Interviewer: The target is the anti-anti-sigma factor from Pseudokineococcus.

Target sequence: MGGVSDLGRPGSAPDEGTPVAPHEVAASHDGPLPSLEVVTADDGTGTLFLRGEVDLHAVETAGPDLDERLRTVATVHSGDVTFIDSMGLHCLITAAVAARGRQEKVRLVRPSRPVVQMLEITAMSDFFAVED

Starting minibinder: PRRRRYRAAAERLGRPPRFTENLPLPLSEAQLERLLRSMGLDVSDLEFDYEDEENGQFVYEVELPDGTILQVFKLKKKPIFNLGVYAN

Computed backbone of the complex, before any changes:
């Protein structure tokens, strides 16, 4: 008989700092939403959220395999973007090129003025289907 | 305010992002000049904003007709340029 040590289930210890569950990571994140985030649906289709300053720091913070995740994107929400540079543009184009390989256009939902202007000055607007 | 802190990705990551043949890369001076002309501008319209010593670049700006601000990042070590856009 292993005694009490076999029960080794501390009622509150798992939520303190042991294995990180996706729910616990999400619940412990009280800061602002990330500048760049790809959310994947059950069917593998991605939605790209862009917020605030979309630059090299945003790309680095989004984590590994970002280009692979970007290639799944069908929809972009960028209404909260205040700044976008060449690194942010790269993310949009990666998604758009992959969608074109699937005979699709990425839906660009209510893009903010910096996003619209960056796409216009770089002649990339036609890669997207802009929605209100 | 330190409004935009474009990092010199080419110098720190070894190369700029890759684009298709019709997409911007870090622009050459000639490519920057063509882009500005397409908007009715030239390099003399760029106003120096500040020197970014950490990333080894000079930062210039110009206000566009729609009220957005185009930033141009000139790397000190090479005649190449990156872009940024923000709204006031």
């Amino acid at each position: 008989m292993g005694g009490v040590s076999d029960l080794g289930r501390p009622g509150s210890a798992p939520d303190e700092g042991t294995p990180v569950a996706p729910h616990e990571v999400a619940a412990s994140h009280d800061g602002p939403l990330p500048s760049l985030e790809v959310v994947t649906a059950d069917d593998g289709t991605g939605t790209l959220f862009l917020r605030g300053e979309v630059d090299l720091h945003a790309v680095e913070t989004a984590g590994p395999d970002l280009d692979e995740r970007l290639r799944t994107v069908a929809t972009v929400h960028s209404g909260d973007v205040t700044f976008i540079d060449s690194m942010g543009l790269h993310c949009l184009i990666t998604a758009a090129v992959a969608a074109r390989g699937r005979q699709e256009k990425v839906r660009l939902v209510r893009p903010s003025r910096p996003v619209v202007q960056m796409l216009e000055i770089t002649a990339m607007s036609d890669f997207f289907a802009v929605e209100d | 305010p330190r409004r935009r802190r474009y990092r010199a990705a080419a110098e720190r990551l070894g190369r700029p992002p890759r684009f298709t043949e019709n997409l911007p890369l870090p622009l050459s001076e000639a490519q920057l000049e063509r882009l500005l002309r397409s908007m009715g501008l030239d390099v003399s319209d760029l106003e120096f904003d500040y020197e970014d010593e950490e990333n080894g670049q000079f930062v210039y700006e110009v206000e566009l007709p729609d009220g957005t601000i185009l930033q141009v990042f000139k790397l000190k070590k090479k005649p190449i340029f990156n872009l940024g856009v923000y709204a006031n």

Designer: All structures and binding effects here are computed predictions, not measurements.

Interviewer: Would L25F/S38R be predicted to bind better or worse than the starting design?

Designer: Better, so it becomes the template. Neither original residue holds a steady contact. The binder's loop residue Phe25 now lies against target Ser86, Leu89 and Thr122, while Arg38, in helix 1, hydrogen-bonds to the backbone of target Glu120 and Ile121. A broad ring suits that partly hydrophobic patch, and arginine has the reach for backbone oxygens, so either could be responsible.

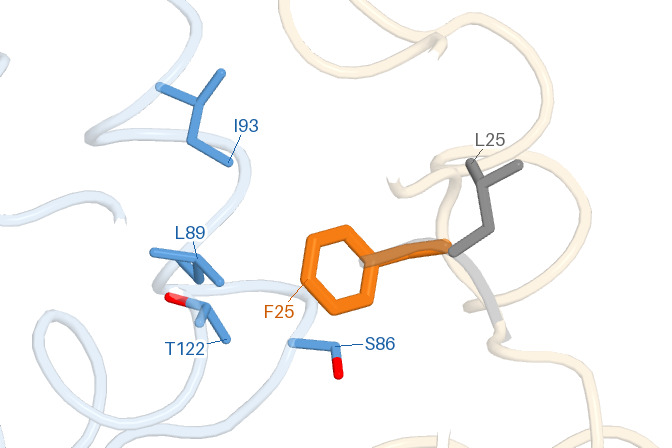
L25F beside target Ser86, Leu89, Ile93 and Thr122, with the old side chain gray, the new one orange and the target's residues blue. Here and below, any dashes link polar atoms that lie close in one sampled model; only those that persist from model to model count as bonds in the text.

Interviewer: I'm worried R38F/T68G might wreck binding. Should I be?

Designer: Yes, predicted binding is far worse. Phenylalanine cannot replace Arg38's hydrogen bonds and only grazes target Glu120 and Ile121. Glycine in strand 3 gives up most of Thr68's contact with target Arg113 and Gln117. The binder also shifts, bringing its Asp66 near the like-charged target Glu120.

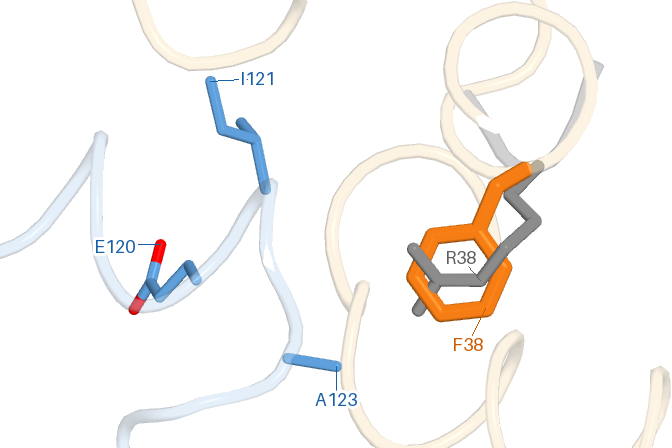
R38F near target Glu120, Ile121 and Ala123, with the old binder overlaid on the new pose.

Interviewer: Does T68V/L83Q hurt binding?

Designer: Yes, badly: the prediction no longer places the binder reliably. In the template, Leu83 in strand 4 hydrogen-bonds through its backbone to target Ser86. A polar glutamine may unsettle that strand, though valine also removes the hydroxyl of Thr68, beside target Arg113 and Gln117.

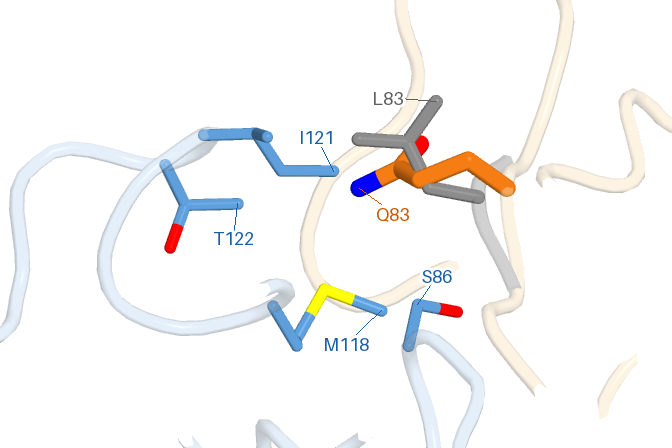
L83Q with target Ser86, Met118, Ile121 and Thr122.

Interviewer: Does E11R/N82F give better affinity than the template?

Designer: Yes, predicted affinity improves, and both substitutions are kept. In strand 4, Asn82 meets only target Ser86, whereas Phe82 also reaches Met87, a good partner for an aromatic ring. Binder loop position 11 has no steady contact either way, but Arg2 gains a salt bridge to target Glu53, so the added positive charge may matter too.

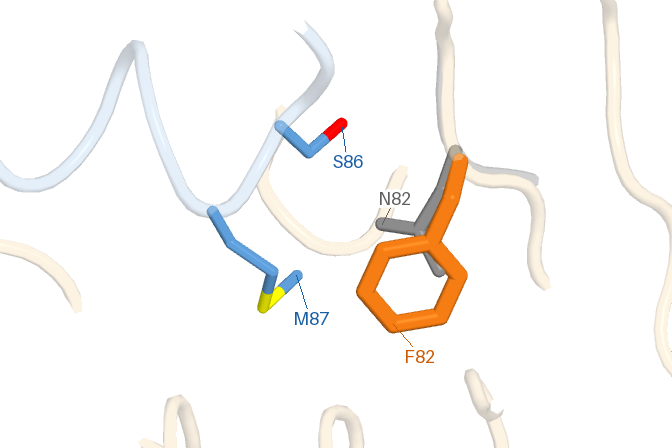
N82F beside target Ser86 and Met87.

Interviewer: What does L13R/F19Y/P26G/G84S do to affinity?

Designer: Nothing meaningful in the prediction, so the template stays. In the binder's loop, Arg13 trades leucine's contacts with target Met87 and His90 for Glu53, Tyr19 gains a hydrogen bond to target Asp85, and position 26 stays out of contact. Ser84, in strand 4, rests on target Phe83 and Asp85, which glycine only brushes. The shifted binder loses its Arg2 salt bridge and Tyr6 hydrogen bond, so gains and losses may cancel.

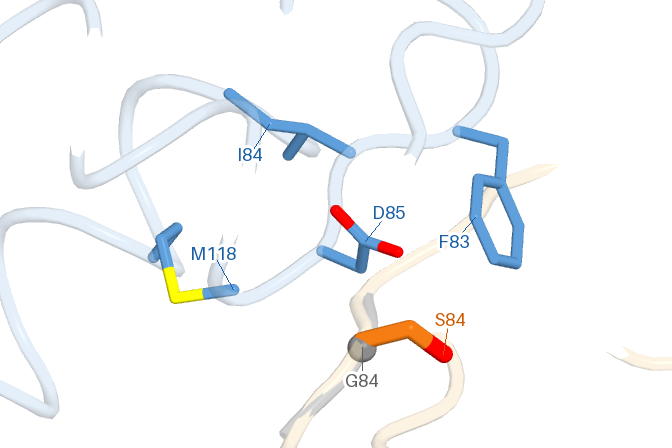
G84S with target Phe83, Ile84, Asp85 and Met118.

Interviewer: Does E29F/M39Q/T68S/P79E weaken the interaction?

Designer: No, the modelled interaction tightens, and this is the new template. The substituted residues explain little. In helix 1, Phe29 just brushes target Leu7, and Gln39 meets target Ile121 as methionine does. Ser68 makes less contact than threonine, and loop residue Glu79 makes none steadily. The gain may come from a changed pose, in which binder Arg18 forms a salt bridge with target Glu60, and binder Pro17 and Pro24 meet target Phe83 and Met87 respectively.

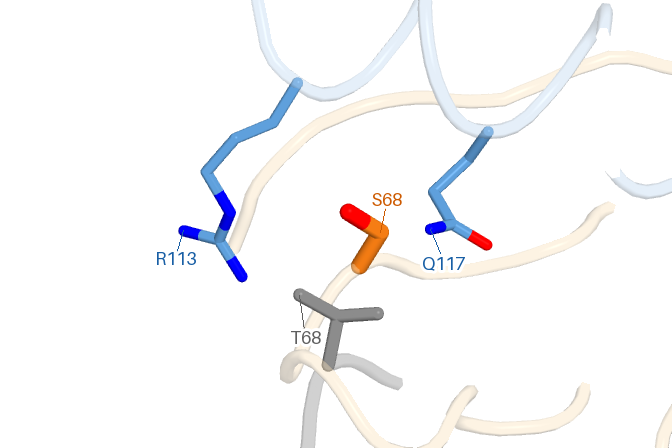
T68S near target Arg113 and Gln117, with the old binder overlaid on the new pose.

Interviewer: Would R3L/V85N bind better or worse than the template?

Designer: Far worse, with no dependable predicted placement. Binder Arg3 has no steady contact to lose. Val85, in strand 4, pairs its backbone with target Ile84 and sets its side chain against target Pro114 and Met118. Asparagine is polar and less suited to strands, making it the likelier cause.

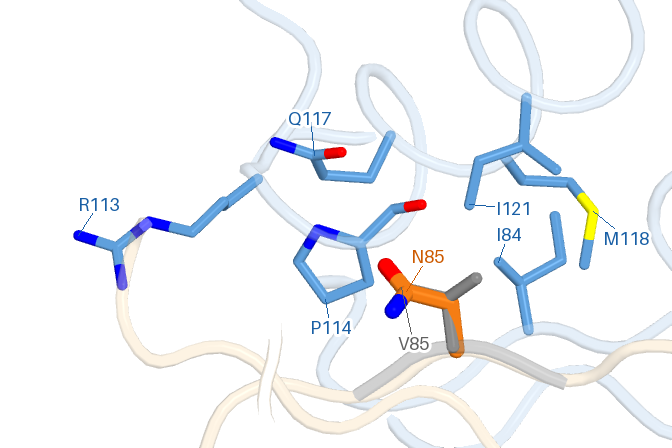
V85N among target Ile84, Arg113, Pro114, Gln117, Met118 and Ile121.

Interviewer: Should I worry that E33L/F48V might ruin binding?

Designer: Yes, binding is predicted to worsen greatly. Neither position, in helix 1 and strand 1 respectively, holds a steady target contact before or after. The pose moves and binder Pro17 leaves target Phe83, but that hardly explains so large a drop. Perhaps Phe48 supports the binder's own fold.

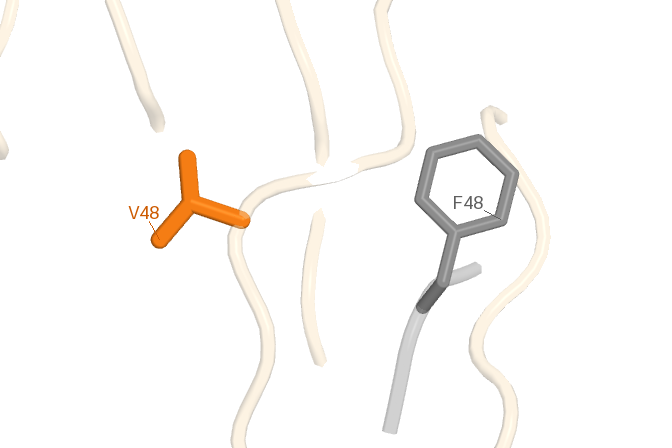
F48V, with the old binder overlaid on the new pose and no target residue close enough to draw.

Interviewer: Does R4Q/L13Q hurt binding?

Designer: No, predicted binding is essentially unchanged, and the template stands. Both loop positions lack steady contacts in this template and as glutamines. Binder Arg12 picks up a salt bridge to target Glu53 as the pose shifts, without a net benefit.

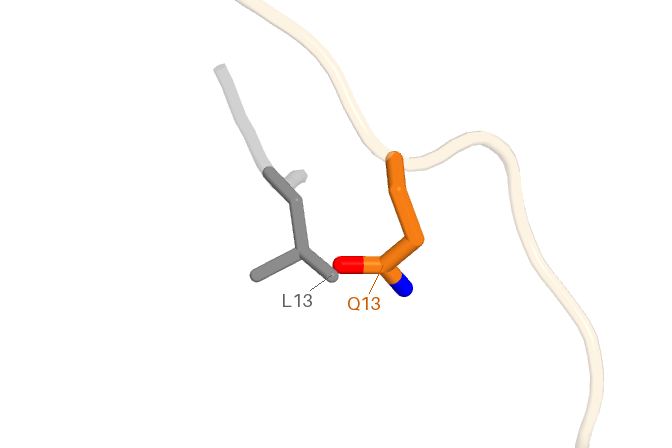
L13Q, with the old binder overlaid on the new pose and no target residue near enough to show.

Interviewer: Does R11A/L13A improve on the template's affinity?

Designer: No, computed affinity is about equal, so neither is kept. Neither long loop side chain has a steady partner, and Ala13 only skims target Glu53. Binder Ala87 gains a backbone hydrogen bond to target Thr82, while binder Asp66 loses its salt bridge to target Arg113, possibly an even trade.

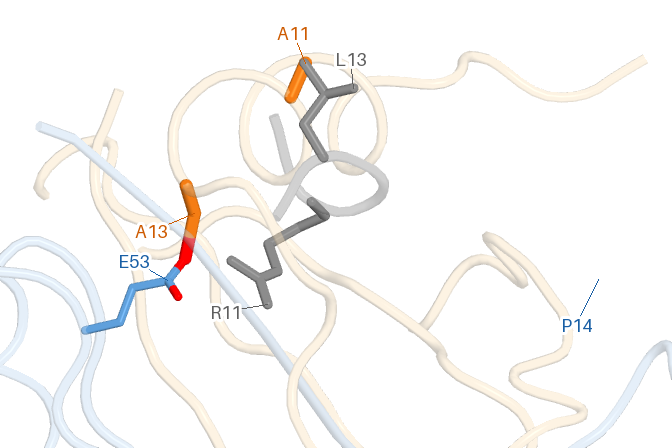
L13A and R11A near target Pro14 and Glu53, with the old binder overlaid on the new pose.

Interviewer: What does L64M/F82I do to affinity?

Designer: It lowers predicted affinity sharply. Met64, in strand 2, keeps leucine's contacts with target Gln117 and Ile121, but Ile82 nearly loses the ring's contact with target Ser86. The binder moves, and its Asp66 lets go of target Arg113 and Gln117. The smaller, branched isoleucine may fit poorly, though the flexible methionine could contribute.

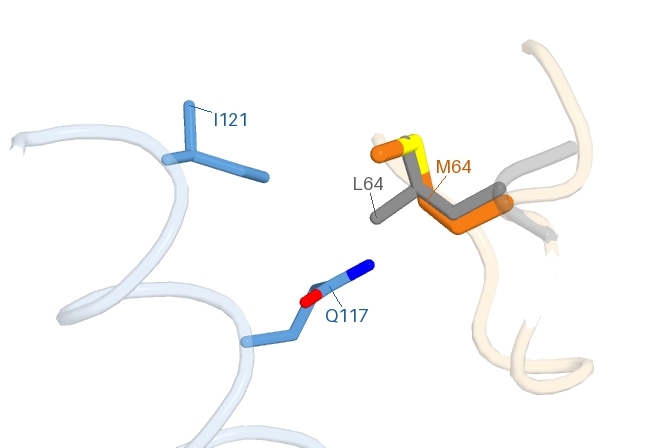
L64M beside target Gln117 and Ile121.

Interviewer: Does Q39L/K74L weaken the interaction?

Designer: Yes, the prediction is weaker. Leu39 meets target Ile121 just as glutamine does, and position 74, in strand 3, has no steady contact either way. The effect looks indirect: the pose changes, and binder Pro17, Arg18 and Phe19 come away from target Phe83, Glu60 and Asp85.

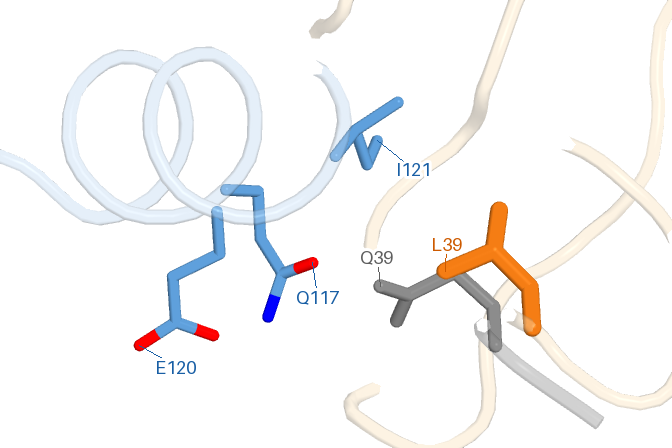
Q39L near target Gln117, Glu120 and Ile121, with both side chains shown.

Interviewer: Would E33Q/Q39T bind better or worse than the template?

Designer: Neither; it is predicted to be about the same, and we keep the template. Binder position 33 stays out of contact, and Thr39 preserves the contact with target Ile121, although the Asp66 salt bridge goes. Every side chain tried at 39 reaches that isoleucine, so the contact seems undemanding.

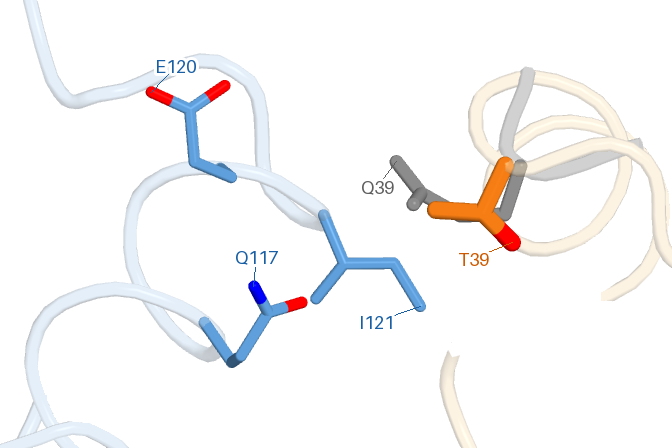
Q39T with target Gln117, Glu120 and Ile121.

Interviewer: I'm worried F29E/E51H could spoil binding. Should I be?

Designer: Yes, binding is expected to worsen. Restoring Glu29 removes a faint contact with target Leu7, and position 51, in strand 1, has no steady contact as either residue. The shifted binder loses Arg18's bridge to target Glu60 and Phe82's contact with target Ser86. Which substitution causes that is unclear.

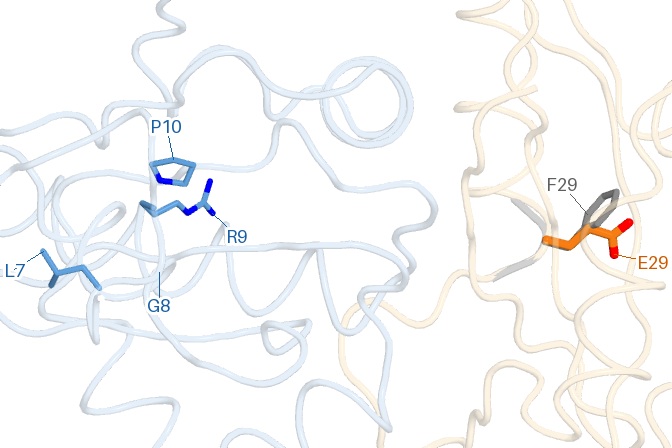
F29E near target Leu7, Gly8, Arg9 and Pro10.

Interviewer: Does F82L/L83K hurt binding?

Designer: Yes, the predicted loss is large. Leu82 contacts target Met118 instead of Ser86. Lys83 loses leucine's backbone hydrogen bonds to Ser86 and its contact with Met118. A charge probably suits that hydrophobic neighbor poorly. Both polar replacements at 83 accompany large losses, as do both aliphatic replacements for Phe82, though none comes alone.

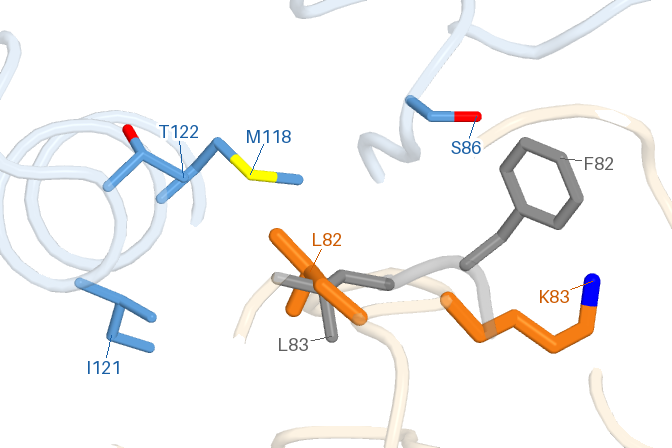
L83K and F82L with target Ser86, Met118, Ile121 and Thr122.

Interviewer: Does L13A/L23S give better affinity than the template?

Designer: Yes, predicted affinity rises, and this becomes the template. Position 13 has no steady contact either way, and Ser23 gives up leucine's contact with target Met87. In the shifted pose, however, binder Arg12 bridges to target Glu53 and lies against target Phe83. Smaller side chains may let the loop settle differently. L13A brings no gain alongside R11A, which hints at Ser23 or the combination.

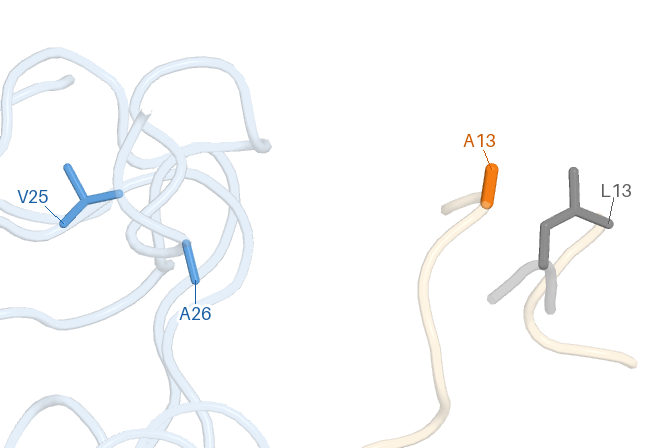
L13A near target Val25 and Ala26, with both side chains shown.

Interviewer: What does F19A/F25I do to affinity?

Designer: It lowers it in the prediction. Ala19 loses the ring's contact with target Asp85. Ile25 still meets target Leu89 and His90 but, unlike phenylalanine, misses Ile93 and Met124. Binder Arg12 and Arg15 also lose their salt bridges to target Glu53, suggesting that one or both rings steady the loop.

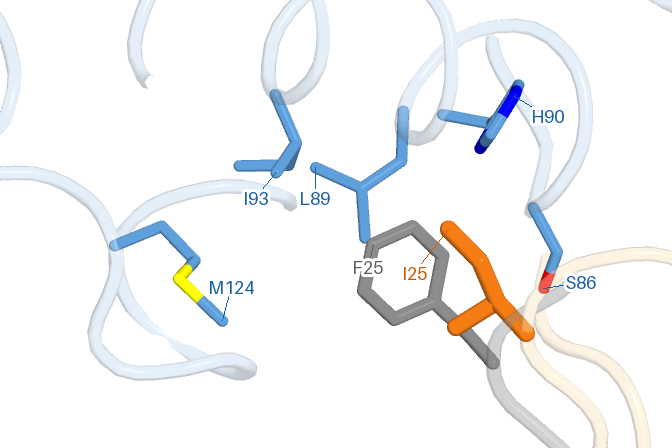
F25I with target Ser86, Leu89, His90, Ile93 and Met124.

Interviewer: Which design is best overall?

Designer: The one carrying L25F/S38R, E11R/N82F, E29F/M39Q/T68S/P79E and L13A/L23S. It is predicted to bind far better than the start, with a confidently modelled interface.

Final sequence: PRRRRYRAAARRAGRPPRFTENSPFPLSFAQLERLLRRQGLDVSDLEFDYEDEENGQFVYEVELPDGSILQVFKLKKKEIFFLGVYAN

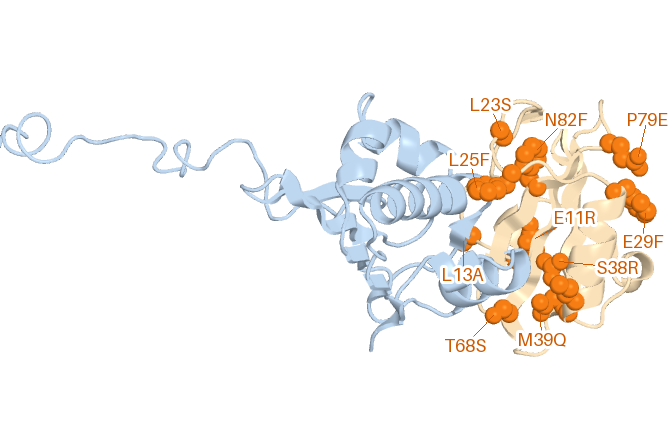
The final complex, with the target pale blue, the binder pale orange and side chains that differ from the start as orange spheres.

Interviewer: So what does this target want from a binder?

Designer: The predictions favor a strand that hydrogen-bonds through its backbone to target Ile84 and Ser86, with hydrophobic binder Leu83 and Val85 against target Met118, Val85 also against Pro114, and an aromatic Phe82 alongside. They favor another ring at binder position 25, spanning target Leu89, His90, Ile93 and Met124.

Around target Ile121, they favor binder Leu35 and Leu64, with Arg38 reaching its backbone. Charges complement the target's: binder Arg12, Arg15 and Arg18 face the acidic Glu53, Asp55 and Glu60, while binder Asp66 faces Arg113.

They disfavor polar residues at binder positions 83 and 85, smaller replacements for the rings at 19, 25 and 82, and losing Arg38, although each lesson comes from combined substitutions. Even positions away from the target need care, since changing them can move the whole binder.